# A helical minibinder against a Bacilli sporulation protein

Target sporulation protein, possibly a single domain: MCIIDHTLDYLRESLANYQENEMCQQIINKLQAKTYAGEGEFVKDLEDGEMTYLHDVLENELDYAKNVQYDQRVKELTEVFELLF

Starting binder, 74 residues: SPELEEPLARLRNLARMLLARLFLNGYERSDPDMSDEEIVEAFRRMLVKEGKSPEEIEKSVAAFREAIADKRAA

Modelled complex:
Amino acid sequence: MCIIDHTLDYLRESLANYQENEMCQQIINKLQAKTYAGEGEFVKDLEDGEMTYLHDVLENELDYAKNVQYDQRVKELTEVFELLF
Amino acid sequence: SPELEEPLARLRNLARMLLARLFLNGYERSDPDMSDEEIVEAFRRMLVKEGKSPEEIEKSVAAFREAIADKRAA
Repeated sequence: MCIIDHTLDYLRESLANYQENEMCQQIINKLQAKTYAGEGEFVKDLEDGEMTYLHDVLENELDYAKNVQYDQRVKELTEVFELLF
Repeated sequence: SPELEEPLARLRNLARMLLARLFLNGYERSDPDMSDEEIVEAFRRMLVKEGKSPEEIEKSVAAFREAIADKRAA
């Protein structure tokens, strides 16, 4: 079992909180449809709109965690990863 | 905390892979005659304009070179 599979699983669970967004739902559907060997294989399965959305989400969430006080999204991701590791 | 460093590093790397593929896809639609090194330099200039640190630029360019290599092998 590799950490890559767990990371994508918890990304899928974290994205469930944003199900109203069409790009988010498409990404969740892809994560639910199959198991990826790693992030590289997952990215190859994404369309440009999905890549743009996910890149923007990751940039905002990771930068926010680094530079500001509490963000609910960052705490949820942190708690999920702490349960795995 | 130390137990979160690896998951965060993997998520940061995912963001780098996404940006690399987006730029490469957009470039191929717009300017197909540039050499691979010209494309890499264009990507680097974008990162400089966005204010990325030298370390982040180096990591992002490495991911971009991997995306080019993967595309050429297909």

The site is largely helical, with a hydrophobic patch formed by target V43, M51, L54, L58 and L62 and bordered by charged E39, K44 and D48. The binder lays its leucine-rich helix 1 along this patch, while D70 on helix 3 reaches target K44. All structures and binding effects are model predictions, and experiments might show something different. Mutations always refer to the binder.

## Helix 1 and its flanking salt bridges

The variant L8P/R10K/L18A scores far below the starting design. Binder L18 originally sits among target V43, M51, L54 and H55, binder R10 pairs with target E39, and binder L8 grazes target L62. The variant has no reliable pose. Alanine probably leaves a cavity and proline may disturb the helix, but their effects cannot be separated.

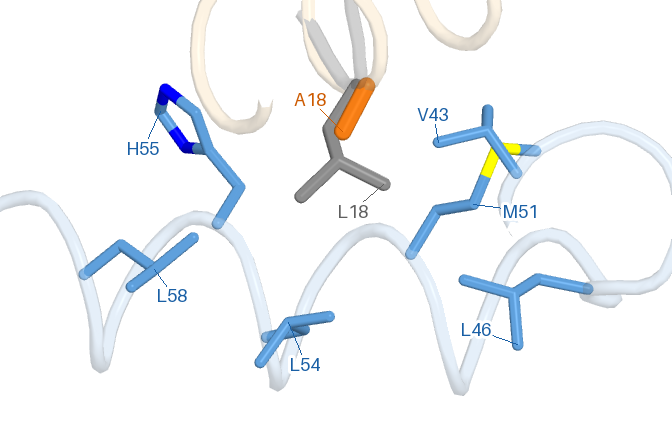
L18A, overlaid on the earlier pose, with the old side chain gray, the new one orange and target residues including V43, M51, L54 and H55 blue. These views use one predicted model apiece and draw its polar contacts as dashes; the text counts only contacts that most of the models share.

With E6L/R29M, again made from the starting design, the modelled interaction gets much weaker. Binder E6 has no stable target contact, whereas binder R29 forms a salt bridge with target D48. Uncharged methionine cannot replace that bridge, a plausible cost, although the binder's placement becomes too uncertain to check.

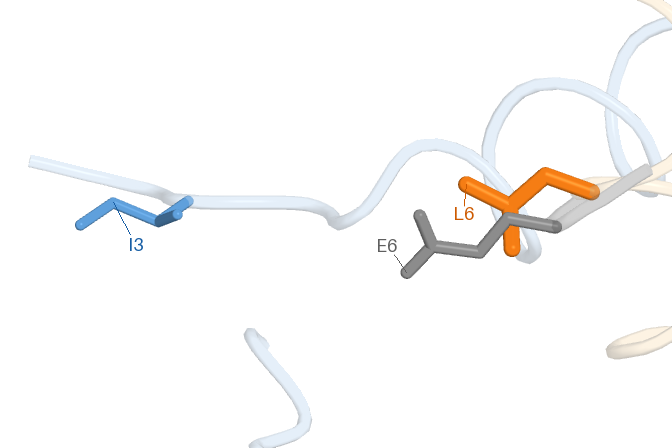
E6L, shown with target I3.

The predicted effect of R10W/L14F/R29H is strongly negative. It removes the arginines that pair with target E39 and D48 and enlarges binder L14, which rests against target E39 and L58. The aromatic rings may crowd the interface, but no dependable pose emerges to show this.

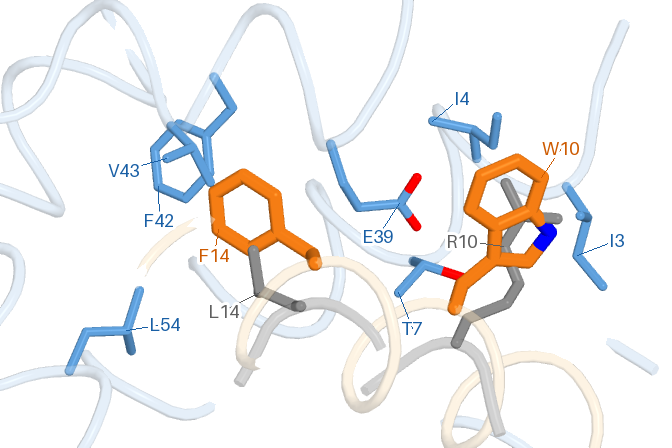
L14F and R10W, overlaid on the earlier pose near target T7, E39, F42 and L54.

L19V/R21P/R29N also falls far below the starting design. Before mutation, binder L19 lies against target H55, binder R21 against target V43 and M51, and binder R29 pairs with target D48. The variant cannot be placed confidently. Proline lacks the backbone hydrogen bond donor that a helix uses, so distortion may compound the lost charge pair.

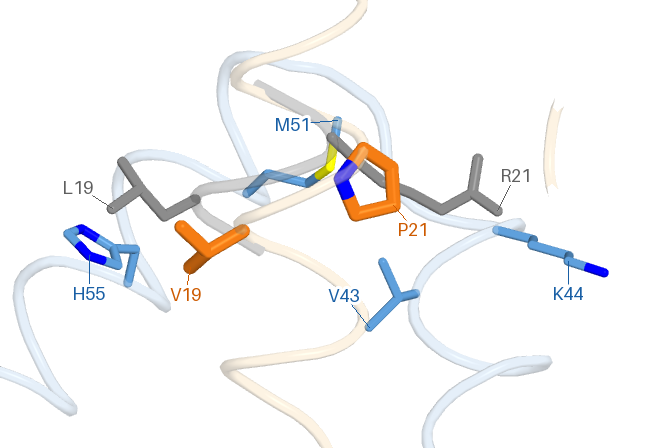
R21P and L19V, overlaid on the earlier pose with target V43, K44, M51 and H55.

For L14I/M17V/D70E, the modelled interaction weakens sharply. The original side chains meet target E39, L58 and K44, and the variant has no well-defined pose. Although each mutation preserves chemical class, isoleucine and valine branch close to the backbone and may fit this helix poorly. The longer glutamate could also misalign the salt bridge to target K44.

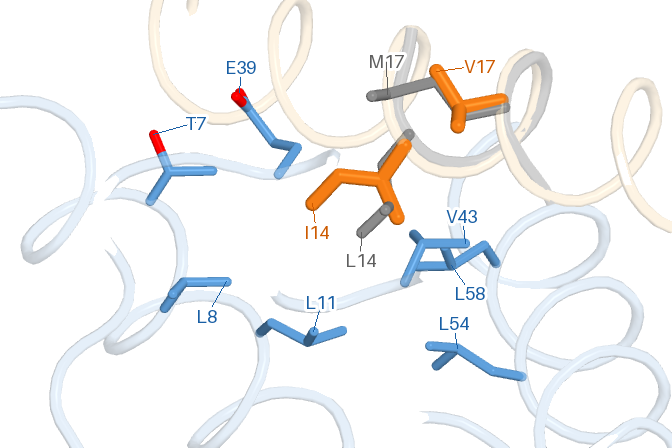
L14I and M17V, with target E39, V43, L54 and L58.

E6G/L18A/Y27S has a large negative predicted effect. Of the replaced binder residues, only L18 steadily touches the target, so lost hydrophobic packing is the simplest explanation for the unresolved pose. Glycine and serine could also destabilize helix 1.

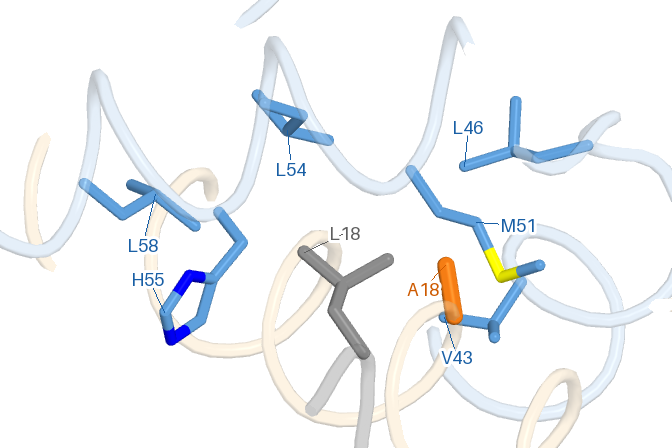
L18A, overlaid on the earlier pose among target V43, L46, M51, L54 and H55.

## The surface from target E39 to T52

L4N/L22Q scores below the starting design, which remains the best design so far. The pose shifts, and binder position 4 loses its contact with target T78. Binder L22 lies against target D48, M51 and T52; glutamine keeps the M51 contact and hydrogen bonds to T52. The new bond apparently does not compensate for the lost packing.

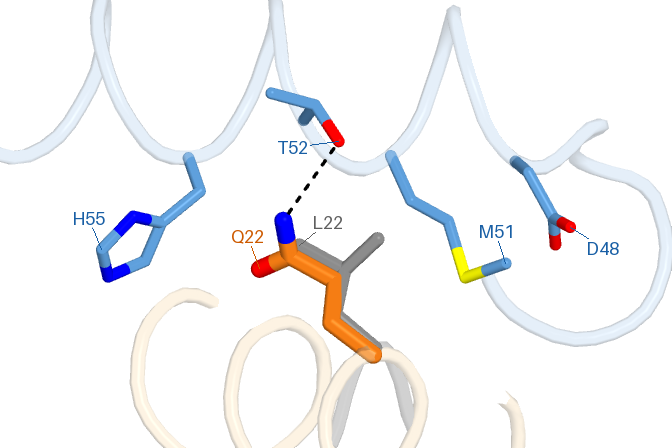
L22Q, with target D48, M51, T52 and H55.

E6D/M17L/L18A makes the modelled interaction much weaker. Binder M17, which rests on target E39, changes shape, while binder L18 again loses most of its side chain. Every variant carrying L18A lacks a reliable pose, suggesting that this leucine is an anchor, although it is never mutated alone.

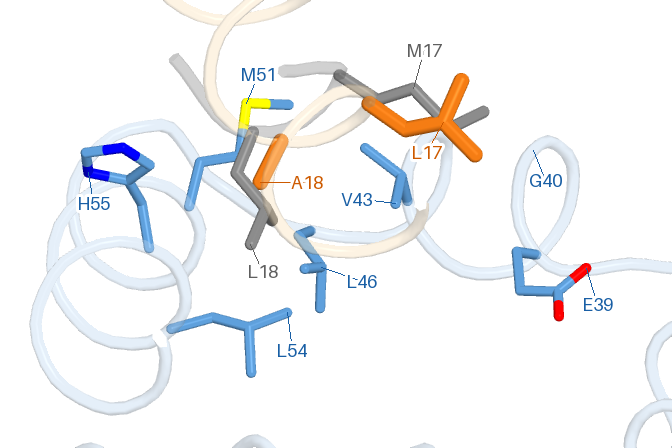
L18A and M17L, with target E39, V43, M51 and L54.

The predicted effect of P7D/M17R/A20P is negative. In a different pose, binder R17 retains contact with target E39, forms salt bridges to it and target D5, and lies against target T7. Binder D7 only brushes target Y10. Binder position 20 has no steady contact before or after, but a mid-helix proline may cost more than the new charge pairs provide.

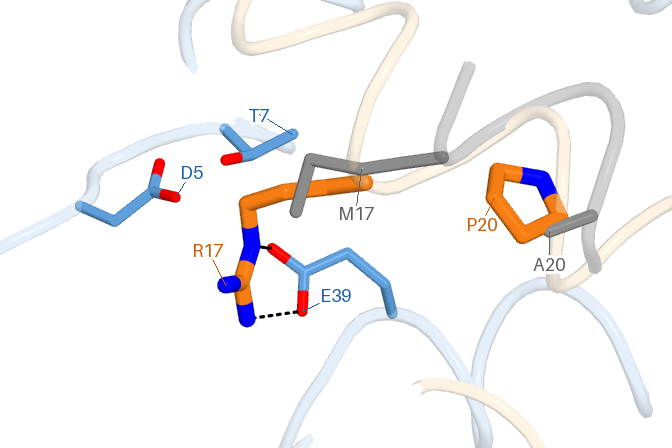
M17R and A20P with target D5, T7 and E39, the old binder overlaid on the new pose.

E6K/L22F/D70Y scores far below the starting design. Tyrosine cannot reproduce the salt bridge from binder D70 to target K44, and phenylalanine may be too bulky where binder L22 meets target D48, M51 and T52. Without a trustworthy pose, both explanations remain tentative.

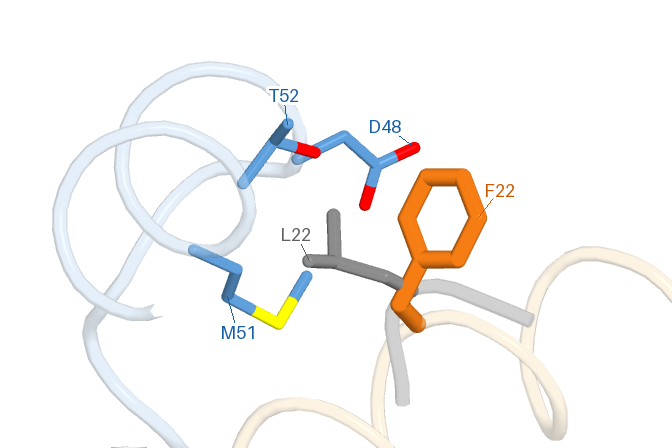
L22F, with target D48, M51 and T52.

## The face toward target Y10 and L62

With P7F/R12H/L19F, the modelled interaction gets weaker. Binder F7 gains packing against target T7, Y10 and F81, and binder F19 keeps the contact with target H55, but binder H12 nearly loses target L62. As the pose shifts, binder L11 reaches target Y10 and binder L22 leaves target D48. Added bulk near one end of the helix may unsettle the other.

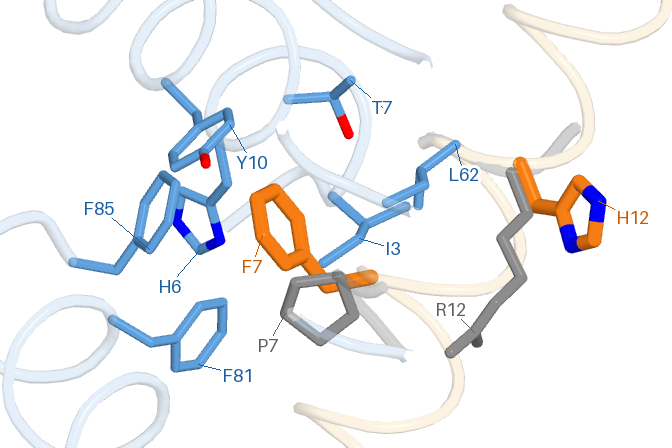
P7F and R12H, with target T7, Y10, L62 and F81.

R12A/E50D/A63V scores above the starting design and becomes the best design so far. Binder A12 contacts target L62 as the arginine did, and binder L8 now rests against target A65. Binder positions 50 and 63 have no stable target contact. A small, helix-favoring alanine may let the helix settle closer, though its contribution is not isolated.

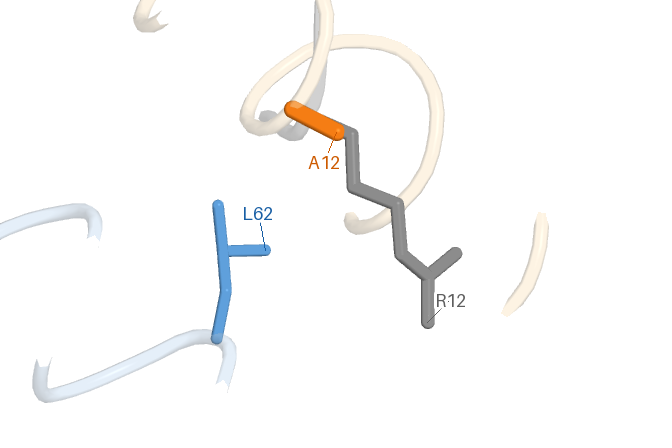
R12A, beside target L62.

Adding R10G/A74Q to that design has a positive predicted effect, and both mutations are carried forward. Binder R10 lies against target I3, I4 and T7 and pairs with target E39, whereas glycine merely grazes T7. Binder Q74 gains a marginal contact with target K44. These contacts do not explain the gain, but the salt bridge is evidently dispensable in this model.

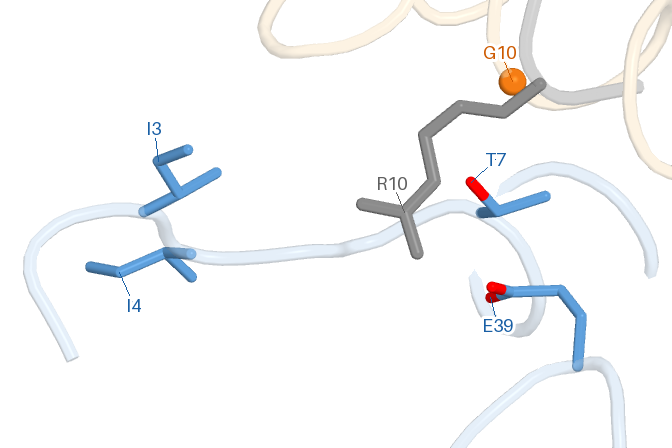
R10G, with target I3, I4, T7 and E39.

P7D/A15P/P32D scores far below the best design so far. Binder position 7 still meets target Y10, and binder P15 touches target L62 as well as L58, while the loop mutation makes no steady contact. However, binder L11, A12 and L19 lose their packing against target L58, L62 and H55, respectively. Losses on both sides of the new proline suggest a distorted helix.

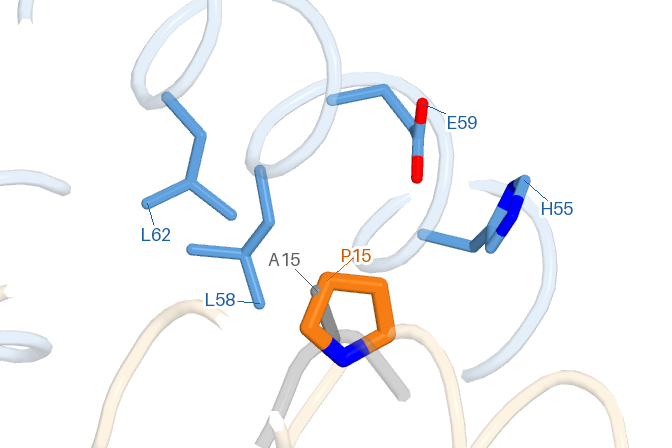
A15P, with target H55, L58, E59 and L62.

## Outer positions and the early turns of helix 1

With Y27A/I39R/K59L, the modelled interaction gets stronger, and this variant becomes the best design so far. None of these binder positions, spread over helices 1, 2 and 3, steadily contacts the target before or after mutation. The contacts therefore offer no explanation, though an effect on the binder's own fold is possible.

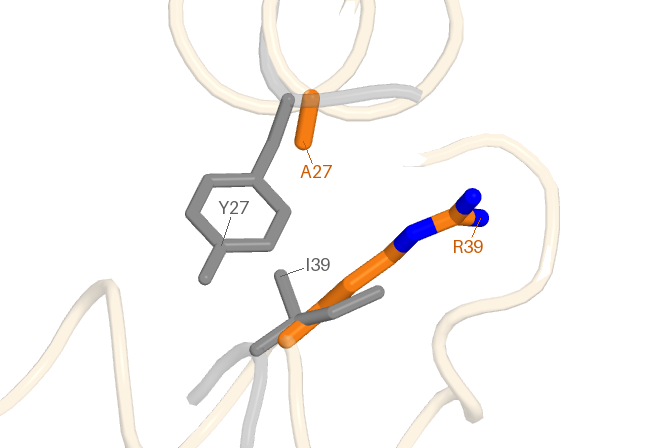
Y27A and I39R, with no target residue close enough to be drawn.

On that background, the predicted effect of L11Q/M17N/Q74R is strongly negative. Binder L11 normally nestles against target L11 and L58, binder M17 rests on target E39, and binder Q74 skims target K44. The variant has no dependable pose. Polar amides are costly to bury without hydrogen bond partners, which may account for the loss.

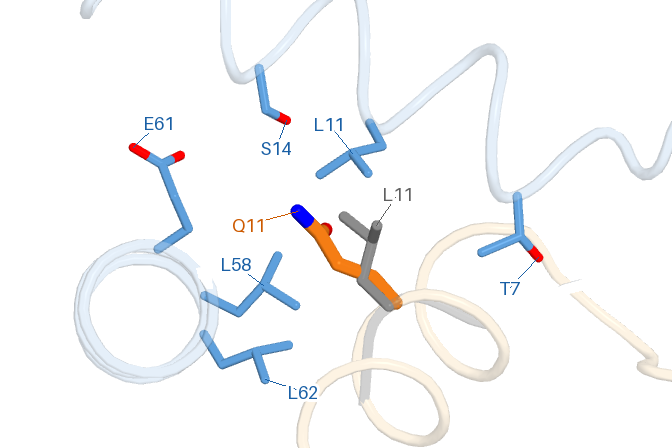
L11Q, overlaid on the earlier pose near target L11, S14, L58 and L62.

L8D/L11R/D70Q scores far below the best design so far. Charges replace the binder leucines that face target A65, L11 and L58, and neutral glutamine removes the salt bridge to target K44. The binder can no longer be placed reliably, consistent with a preference for nonpolar side chains here, although the lost bridge may also contribute.

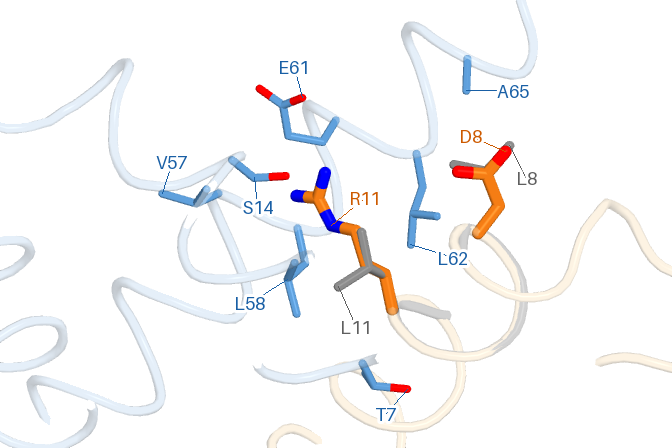
L11R and L8D, overlaid on the earlier pose near target L58, E61, L62 and A65.

## The interface as a whole

The best design overall carries R10G/R12A/Y27A/I39R/E50D/K59L/A63V/A74Q. It scores far above the starting design, and its interface is predicted with confidence.

Final binder: SPELEEPLAGLANLARMLLARLFLNGAERSDPDMSDEERVEAFRRMLVKDGKSPEEIELSVAVFREAIADKRAQ

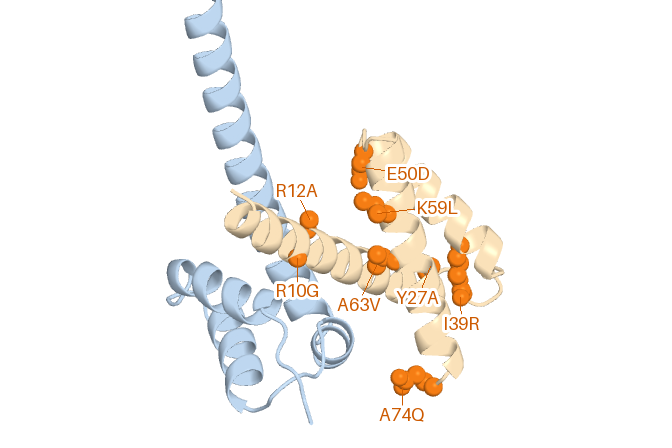
The final complex, with the target pale blue, the binder pale orange and side chains that differ from the start as orange spheres.

The predictions favor an unbroken helix with an aliphatic face. Binder L11, L14 and A15 gather around target L58, binder L18 fills the patch at target V43, M51, L54 and H55, and binder L22 covers target D48 and M51. Binder P7, L8, M17, L19 and R21 extend this packing. Small side chains suit binder positions 10 and 12, although both arrive alongside other mutations.

At the rim, the favored design keeps complementary polar groups: binder N25 hydrogen bonds to target D48, basic binder R29 pairs with the same residue, and acidic binder D70 pairs with target K44.

The predictions disfavor new prolines within helix 1, shrinking binder L18, polar or charged residues at binder position 11, aromatic replacements for the interface leucines, and changes to binder R29 or D70. Because every variant combines mutations, these preferences are inferred from patterns across variants and are not established for any single residue.